# Mutating a nanobody against a fimbrial adhesin

The target is a fimbrial adhesin protein from Xenorhabdus budapestensis, possibly a single domain of it.

Target sequence: MLVNMGEIRASEFRGINSTAGTKDFRLEFDCDPNAKVNIILDGRPAKSGINNIWALDYNSDNVTETGIGLQILFYNQLVEIRKPIKANAKYVTHFSFPLRARYIQTHPRITPGKADVTTTITLTYE

The binder is a nanobody of 113 residues.

Starting sequence: DVQLQASGGGSVQAGGSLRLSCVASQNISRFYQLGWYRQVPGSQRERVALINFFGESYAGSVEGRFTISRDNAKNSIYLQMNNLKPEDSAVYYCRAGDFDEYWGQGTQVTVSS

Here is the predicted structure of the unmutated complex.
């Protein structure tokens, strides 16, 4: 699945912890009736000990840190890297999770470059 | 745009029962969260009961007395309210959530002692 974040200008950020470039997307899957499903979003954290900011993918054109990371929100709450989101197919067997992706400023200065992020999504039954 | 129409409120004596209904203009299976909130004048809306992808939850003050349910074919959610108390008197709102929140207009519940 590919989420097009578009182009984001450095001027849209107003200091550390400011955010920009919010994009809505849906994670959809089907499961058996009454299944209990764990959804795990995994990837490389932007900073050791911080579990709610994904690091940008390494890019040979980006020789230094860009100063931004990516956050994912589920219903306006931050998704944590490797923390399961649970779902129960009691009422529906087709899930459509409303997710938001946004960039967050992690450093006082931002450098231009590619801002791609890879997130691994693992679905497991209980 | 999503429209929600709540109904089923009314006046009842303490110990009585009411059943609230909420009909959505769209398929309710798309929503992460469906539920009922209530509000007395001068207070914030408070959660009463929710259905989400994790299951059902209730405010402690109504647990064991209220039951939330849904009928996907009718695009409806319900709140069965048993053993009503005067403190349950409020305007009850249904709510559906995905990227945004959608609220019904509310239905008045009045419980007299």
């Amino acid at each position: 699945m590919l989420v097009n974040m578009g182009e984001i200008r450095a001027s849209e950020f107003r200091g550390i912890n400011s955010t920009a470039g919010t994009k809505d997307f849906r994670l959809e899957f089907d499961c058996d009736p009454n299944a209990k499903v764990n959804i795990i979003l995994d990837g490389r954290p932007a900073k050791s000990g911080i579990n709610n900011i994904w690091a940008l993918d390494y890019n040979s054109d980006n020789v230094t840190e860009t100063g931004i990371g990516l956050q994912i929100l589920f219903y306006n709450q931050l998704v944590e890297i490797r923390k399961p989101i649970k779902a129960n197919a009691k009422y529906v067997t087709h899930f459509s999770f409303p997710l938001r992706a946004r960039y967050i400023q992690t450093h006082p200065r931002i450098t231009p470059g590619k801002a791609d992020v890879t997130t691994t999504i693992t679905l497991t039954y209980e | 745009d999503v429209q929600l129409q709540a109904s089923g409120g009314g006046s009842v004596q303490a110990g009585g029962s009411l059943r609230l209904s909420c009909v959505a203009s769209q398929n309710i299976s798309r929503f992460y969260q469906l539920g009922w909130y209530r509000q007395v004048p001068g207070s914030q809306r408070e959660r009463v009961a929710l259905i989400n992808f994790f299951g059902e939850s209730y405010a402690g003050s109504v647990e064991g007395r209220f039951t939330i349910s849904r009928d996907n074919a009718k695009n409806s959610i319900y709140l069965q309210m048993n053993n009503l108390k005067p403190e349950d008197s409020a305007v009850y709102y249904c709510r559906a959530g995905d990227f945004d929140e959608y609220w019904g207009q509310g239905t008045q519940v009045t419980v007299s002692s």

The site lies mostly on the target's strands, at D24 to R26, F74, I85 to N88 and H94 to R100, with loops adding Y75 and K90 to V92. Both chains are numbered sequentially, not by an antibody scheme. All structures and effects on binding here are computed, not measured. Each round mutates the incumbent, the best design so far.

## Round 1: F53L

Binder F53, in CDR2, rests on target F95 and F97 and forms a backbone hydrogen bond with target N88. With leucine there, the design ranks worse. L53 keeps these contacts and adds target F74 and A87, but binder F54 loses target I85. A flat ring probably suits this aromatic patch better than a branched chain.

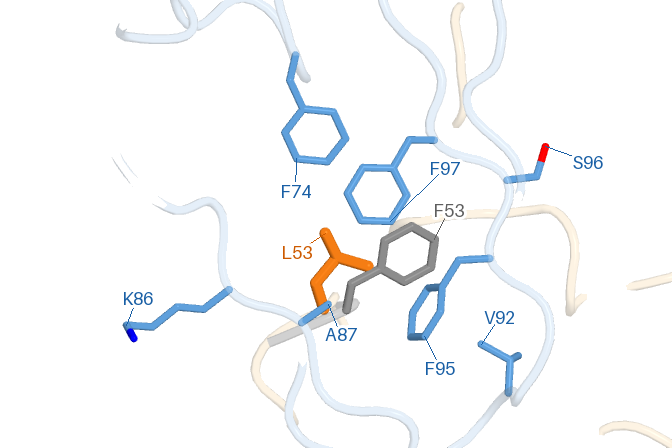
F53L beside target F74, A87, F95 and F97, with the old side chain gray, the new one orange and the target's residues blue. Dashes in these pictures mark polar contacts in a single prediction; only those that persist from model to model count as bonds in the text.

## Round 2: F53Y/E56D/G97L

Besides F53, this round changes binder E56, which pairs with target K90 and hydrogen-bonds to Y91, and CDR3's G97, which only grazes target Y75. The predicted effect is positive, and the triple mutant becomes the incumbent.

Y53 adds target V92 and S96, hydrogen-bonding to the latter's backbone. D56 preserves the glutamate's contacts, and L97 lies against target Y75. Elsewhere, binder R30 gains a backbone hydrogen bond to target R26 and binder F54 reaches target F97, while binder D100 loses its salt bridge with target R100. The added packing may explain the gain, but no single mutation can be credited.

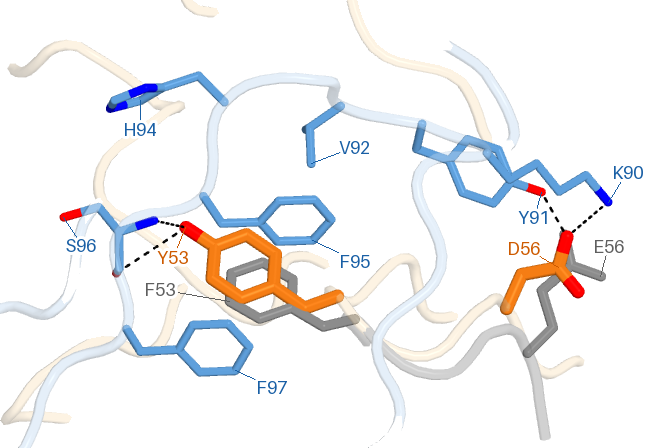
F53Y and E56D with target K90, Y91, V92, F95, S96 and F97.

## Round 3: Y32E/Y53F/L97E

Binder Y32, in CDR1, sits against target F74, Y75 and P98; Y53 bonds to target S96, and L97 covers target Y75. The variant ranks far worse, with no reliable placement on the target. Two new charges facing a largely nonpolar surface could be costly, as could the missing hydroxyl at 53, but their effects are entangled.

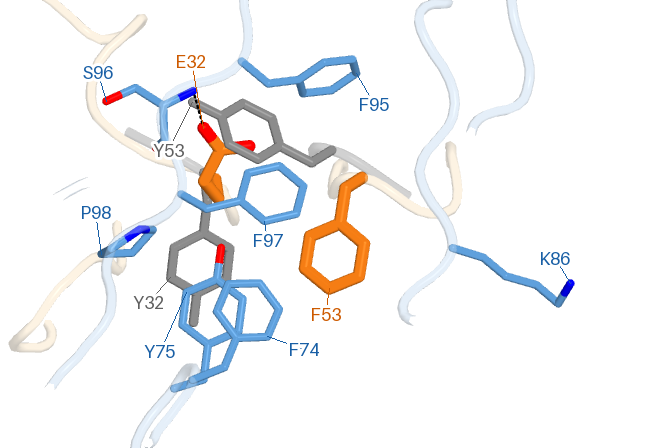
Y53F and Y32E near target F74, Y75, F95, S96, F97 and P98.

## Round 4: F99L

CDR3's F99 spans two target strands, touching D24, F25, R26, P98 and L99, with a backbone hydrogen bond to target R100. Leucine makes the predicted effect strongly negative. The binding pose becomes uncertain, which suggests that the broad ring helps anchor the nanobody.

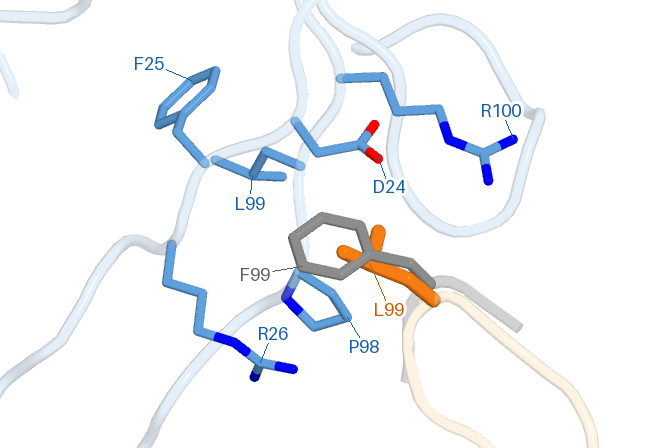
F99L at target D24 to R26 and P98 to R100.

## Round 5: D100E

Binder D100, in CDR3, has no consistent partner in the incumbent. Lengthening it to glutamate leaves predicted affinity about the same, so D100 stays. E100 does form a salt bridge with target R100, but such pairs often gain little when they must compete with water.

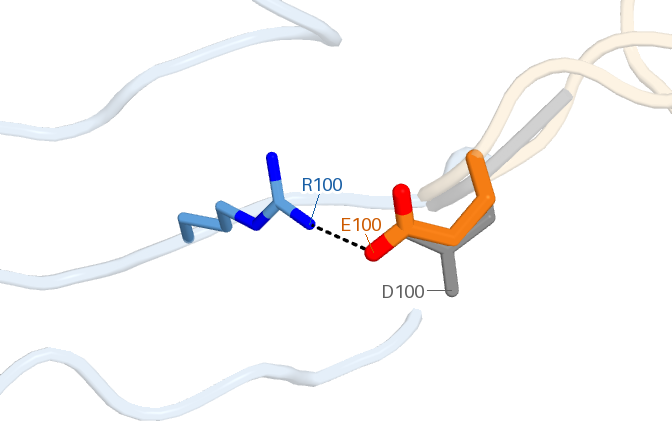
D100E next to target R100.

## Round 6: L97F

Binder L97 leans on target Y75. With phenylalanine in its place, predicted affinity is much lower. The new ring still meets target Y75, while binder F54 loses target F97. The extra bulk may shift the fit, though these contacts hardly explain so large a drop.

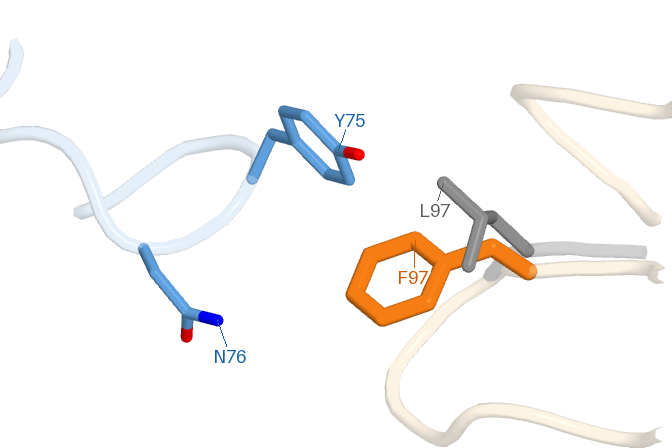
L97F beside target Y75 and N76.

## Round 7: R30S/F54I/F99L

Binder R30 makes a backbone hydrogen bond to target R26, despite their like charges. Binder F54 lies against target F74, I85, K86 and F97, and F99 bridges its two strands. Together, the replacements rank far worse.

S30 and I54 only brush the target, and binder L99 keeps target D24, P98 and R100 but loses F25, R26 and L99. Any relief from removing the charge is apparently outweighed, and F99L is already damaging alone.

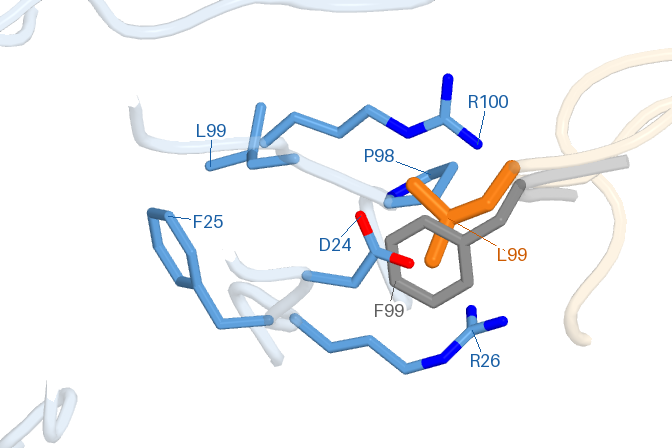
F99L, one of this round's mutations, with target D24 to R26 and P98 to R100.

## Round 8: I51V/Y53K/D98L

Binder I51 touches target Y91, Y53 lies along target F95 to F97, and CDR3's D98 forms a salt bridge with target R26. The predicted effect is sharply negative, and no dependable pose emerges. Putting lysine on an aromatic patch and removing the salt bridge are both plausible causes, but none of these mutations is tested alone.

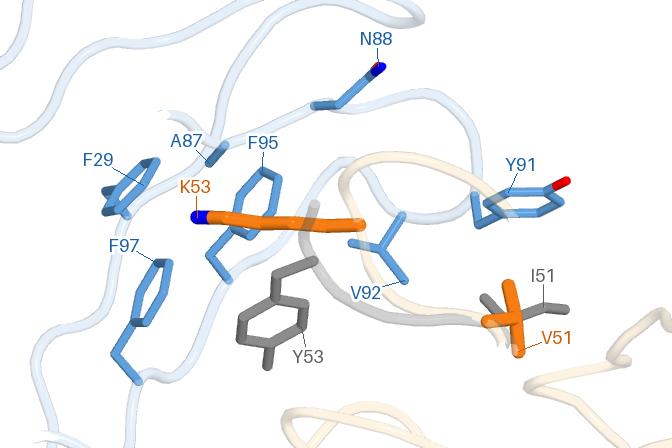
Y53K and I51V, laid onto the earlier design's pose, near target Y91, V92, F95 and F97.

## Round 9: Y32E

This time binder Y32, the neighbor of target F74, Y75 and P98, changes by itself. The design ranks far worse. E32 keeps those neighbors, and both it and the backbone of binder L97 hydrogen-bond to target Y75, while binder F54 loses target F97. The new bonds probably cannot repay the cost of pulling a carboxylate out of water.

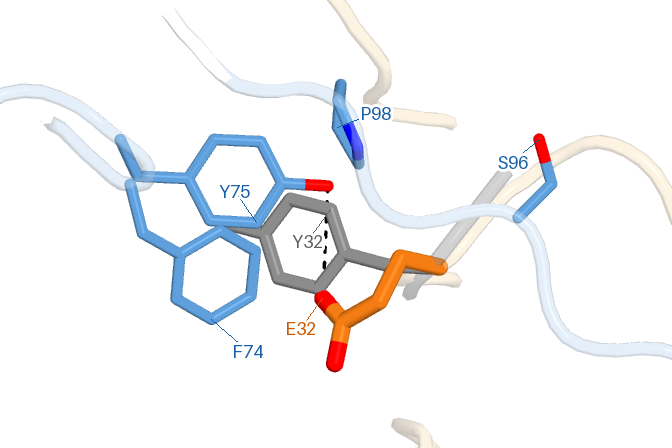
Y32E among target F74, Y75, S96 and P98.

## Round 10: F99I

Isoleucine replaces the binder ring that lies between target F25 and P98. Predicted affinity falls steeply, and the nanobody's position is again uncertain. As with leucine, hydrophobicity alone seems insufficient here.

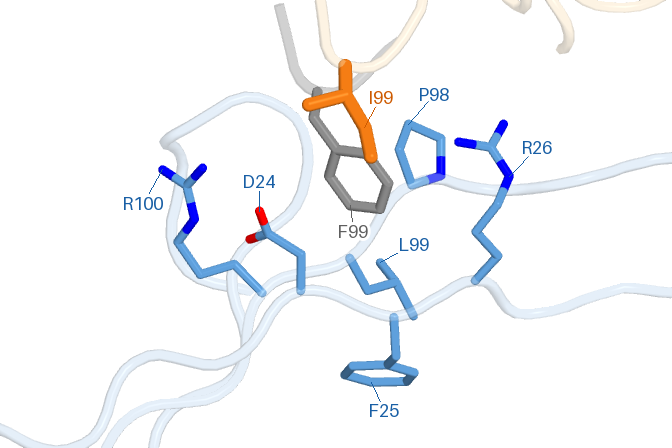
F99I facing target D24 to R26 and P98 to R100.

## Round 11: F99W

Binder F99, still spanning the same two target strands, now becomes the larger tryptophan. It ranks worse, though less severely than the aliphatic replacements. W99 contacts target D24 to R26, P98 and R100 and hydrogen-bonds to the backbone of target L99, but the backbone bond to target R100 is gone. The larger ring may displace the loop.

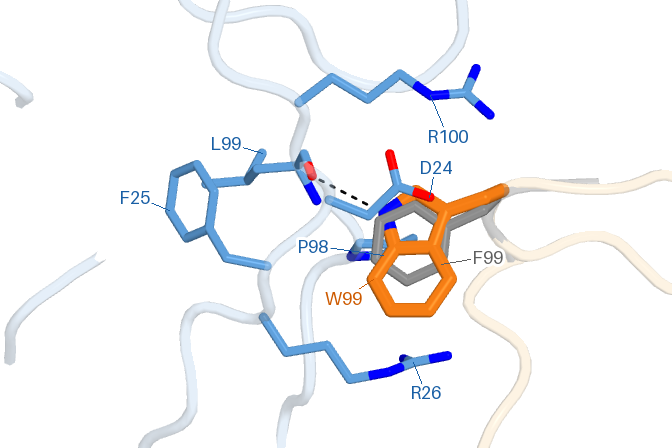
F99W against target D24 to R26 and P98 to R100.

## Round 12: S29L

Binder S29, in CDR1, makes only glancing contact with target S96. Leucine gives higher predicted affinity and joins the incumbent. L29 settles against target V92, probably extending the nonpolar interface where serine was too short and polar to contribute.

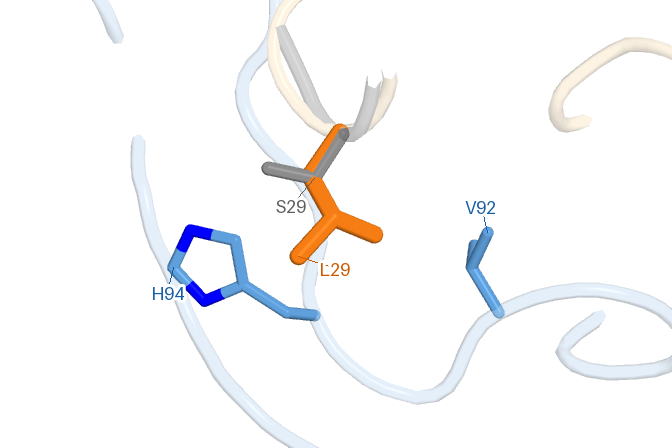
S29L near target V92 and H94.

## Round 13: Y53H

Binder Y53 contacts target V92 and F95 to F97, with hydrogen bonds to the backbones of target N88 and S96. Histidine ranks far worse. H53 retains target N88, F95 and F97 but loses V92 and S96. Its smaller, more polar ring seems unable to match tyrosine's reach.

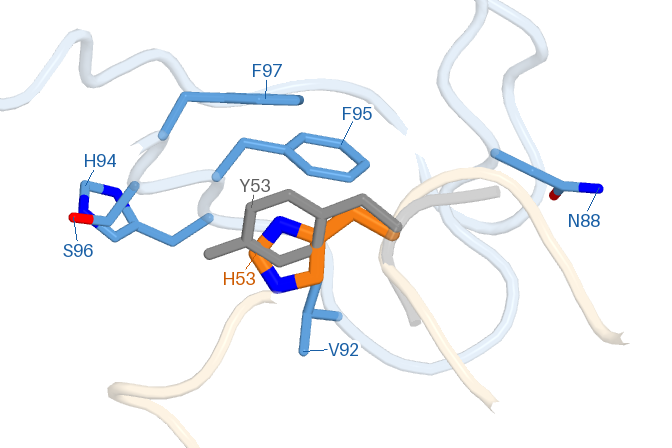
Y53H with target N88, V92 and H94 to F97.

## Round 14: F54L

In CDR2, binder F54 fits among target F74, I85, K86 and F97. The predicted effect of leucine is strongly negative. L54 holds only target K86, and binder Y53 shifts toward target F74 and K86, giving up V92 and S96. The ring at 54 may therefore both fill this patch and position its neighbor.

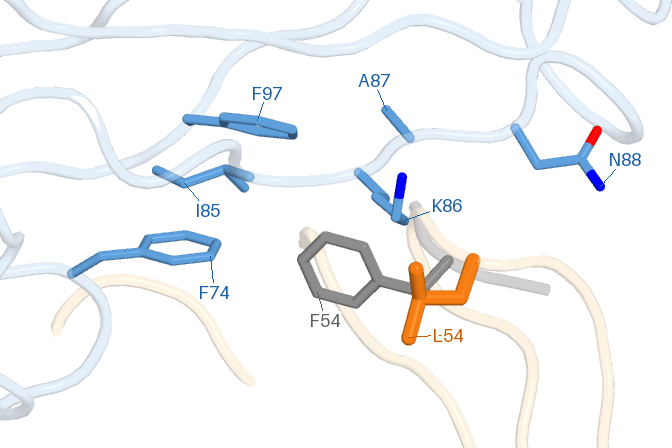
F54L beside target F74, I85, K86 and F97.

## Round 15: F99H

Binder F99 here touches target D24 to R26 and P98 to R100. With histidine, predicted affinity is lower. H99 keeps most of the packing and adds hydrogen bonds to the backbones of target F25 and L99. A flat ring apparently preserves the pose, but polar bonds do not seem to replace phenylalanine's nonpolar surface.

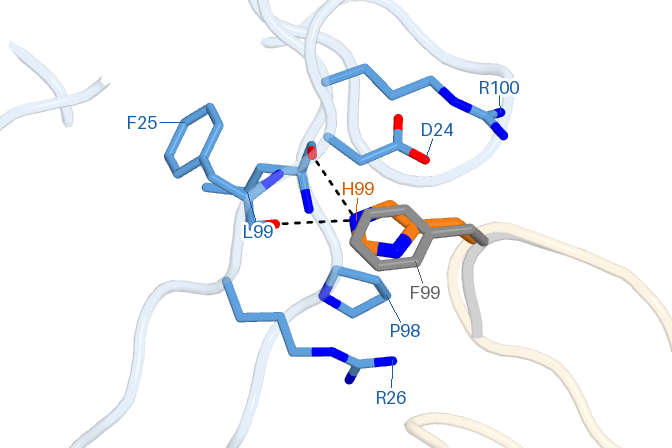
F99H between target D24 to R26 and P98 to R100.

## Round 16: Y32F

Binder Y32 nestles against target F74, Y75 and P98, and phenylalanine removes only its hydroxyl. The variant ranks better and becomes the incumbent. F32 has the same partners, so the contacts do not explain the gain. Possibly the hydroxyl was partly buried without a hydrogen bond, which would agree with glutamate's poor showing here.

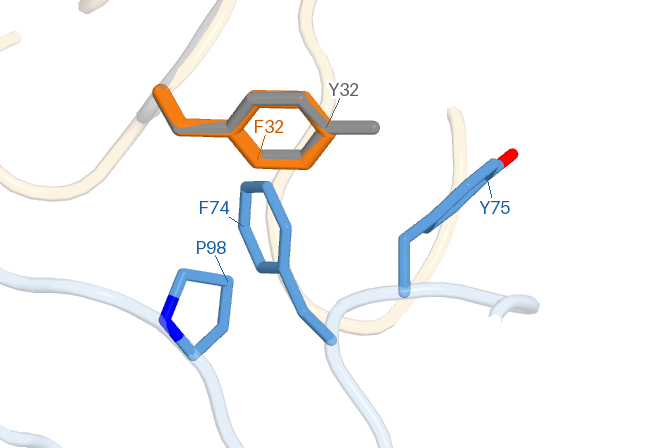
Y32F with target F74, Y75 and P98.

## Round 17: F54H

Histidine replaces binder F54 at the patch formed by target F74, I85, K86 and F97. The predicted effect is negative. H54 merely skims target K86 to N88, and binder Y53 shifts again, losing target V92, F95 and its bond to S96. This position seems to need a ring that is also nonpolar.

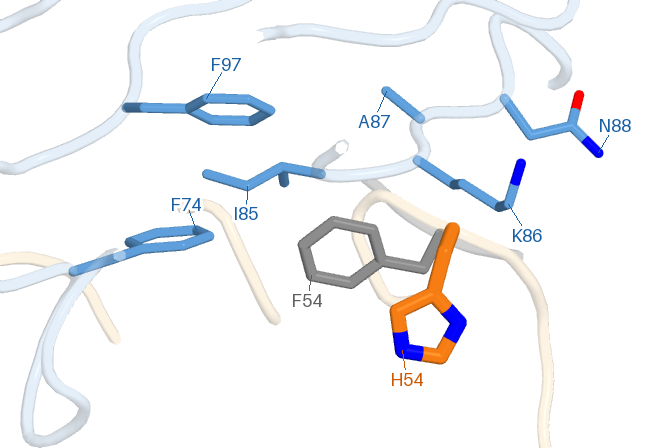
F54H near target F74, I85 to N88 and F97.

## The final design

The best design is the one from round 16, carrying S29L/Y32F/F53Y/E56D/G97L. It ranks far better than the start, and its interface is confidently predicted, including a restored salt bridge from binder D100 to target R100.

Final sequence: DVQLQASGGGSVQAGGSLRLSCVASQNILRFFQLGWYRQVPGSQRERVALINYFGDSYAGSVEGRFTISRDNAKNSIYLQMNNLKPEDSAVYYCRALDFDEYWGQGTQVTVSS

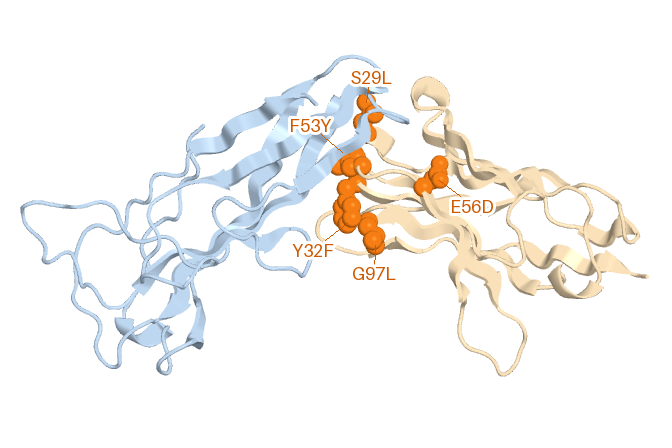
The whole final complex, with the target pale blue, the binder pale orange and the side chains that differ from the start as orange spheres.

## What this target wants from a binder

The predictions favor aromatic rings at the heart of the interface. Binder position 99 prefers phenylalanine across the strands bearing target F25 and P98. Phenylalanine also suits 54, against target F74, I85 and F97, and 32, against target F74, Y75 and P98. At 53, the favored design has tyrosine, which lies on target F95 and F97 and bonds to the backbone of S96.

Around these rings, leucine is favored at binder 29, beside target V92, and over phenylalanine at 97, beside target Y75. Acidic residues at binder 56 and 98 complement target K90 and R26, though their individual worth is untested, and either acid serves at 100.

The predictions argue against aliphatic or histidine replacements at binder 53, 54 and 99, a negative charge at 32, and extra bulk at 97 or 99. On this surface, a new hydrogen bond does not appear to make up for losing a well-fitted nonpolar ring.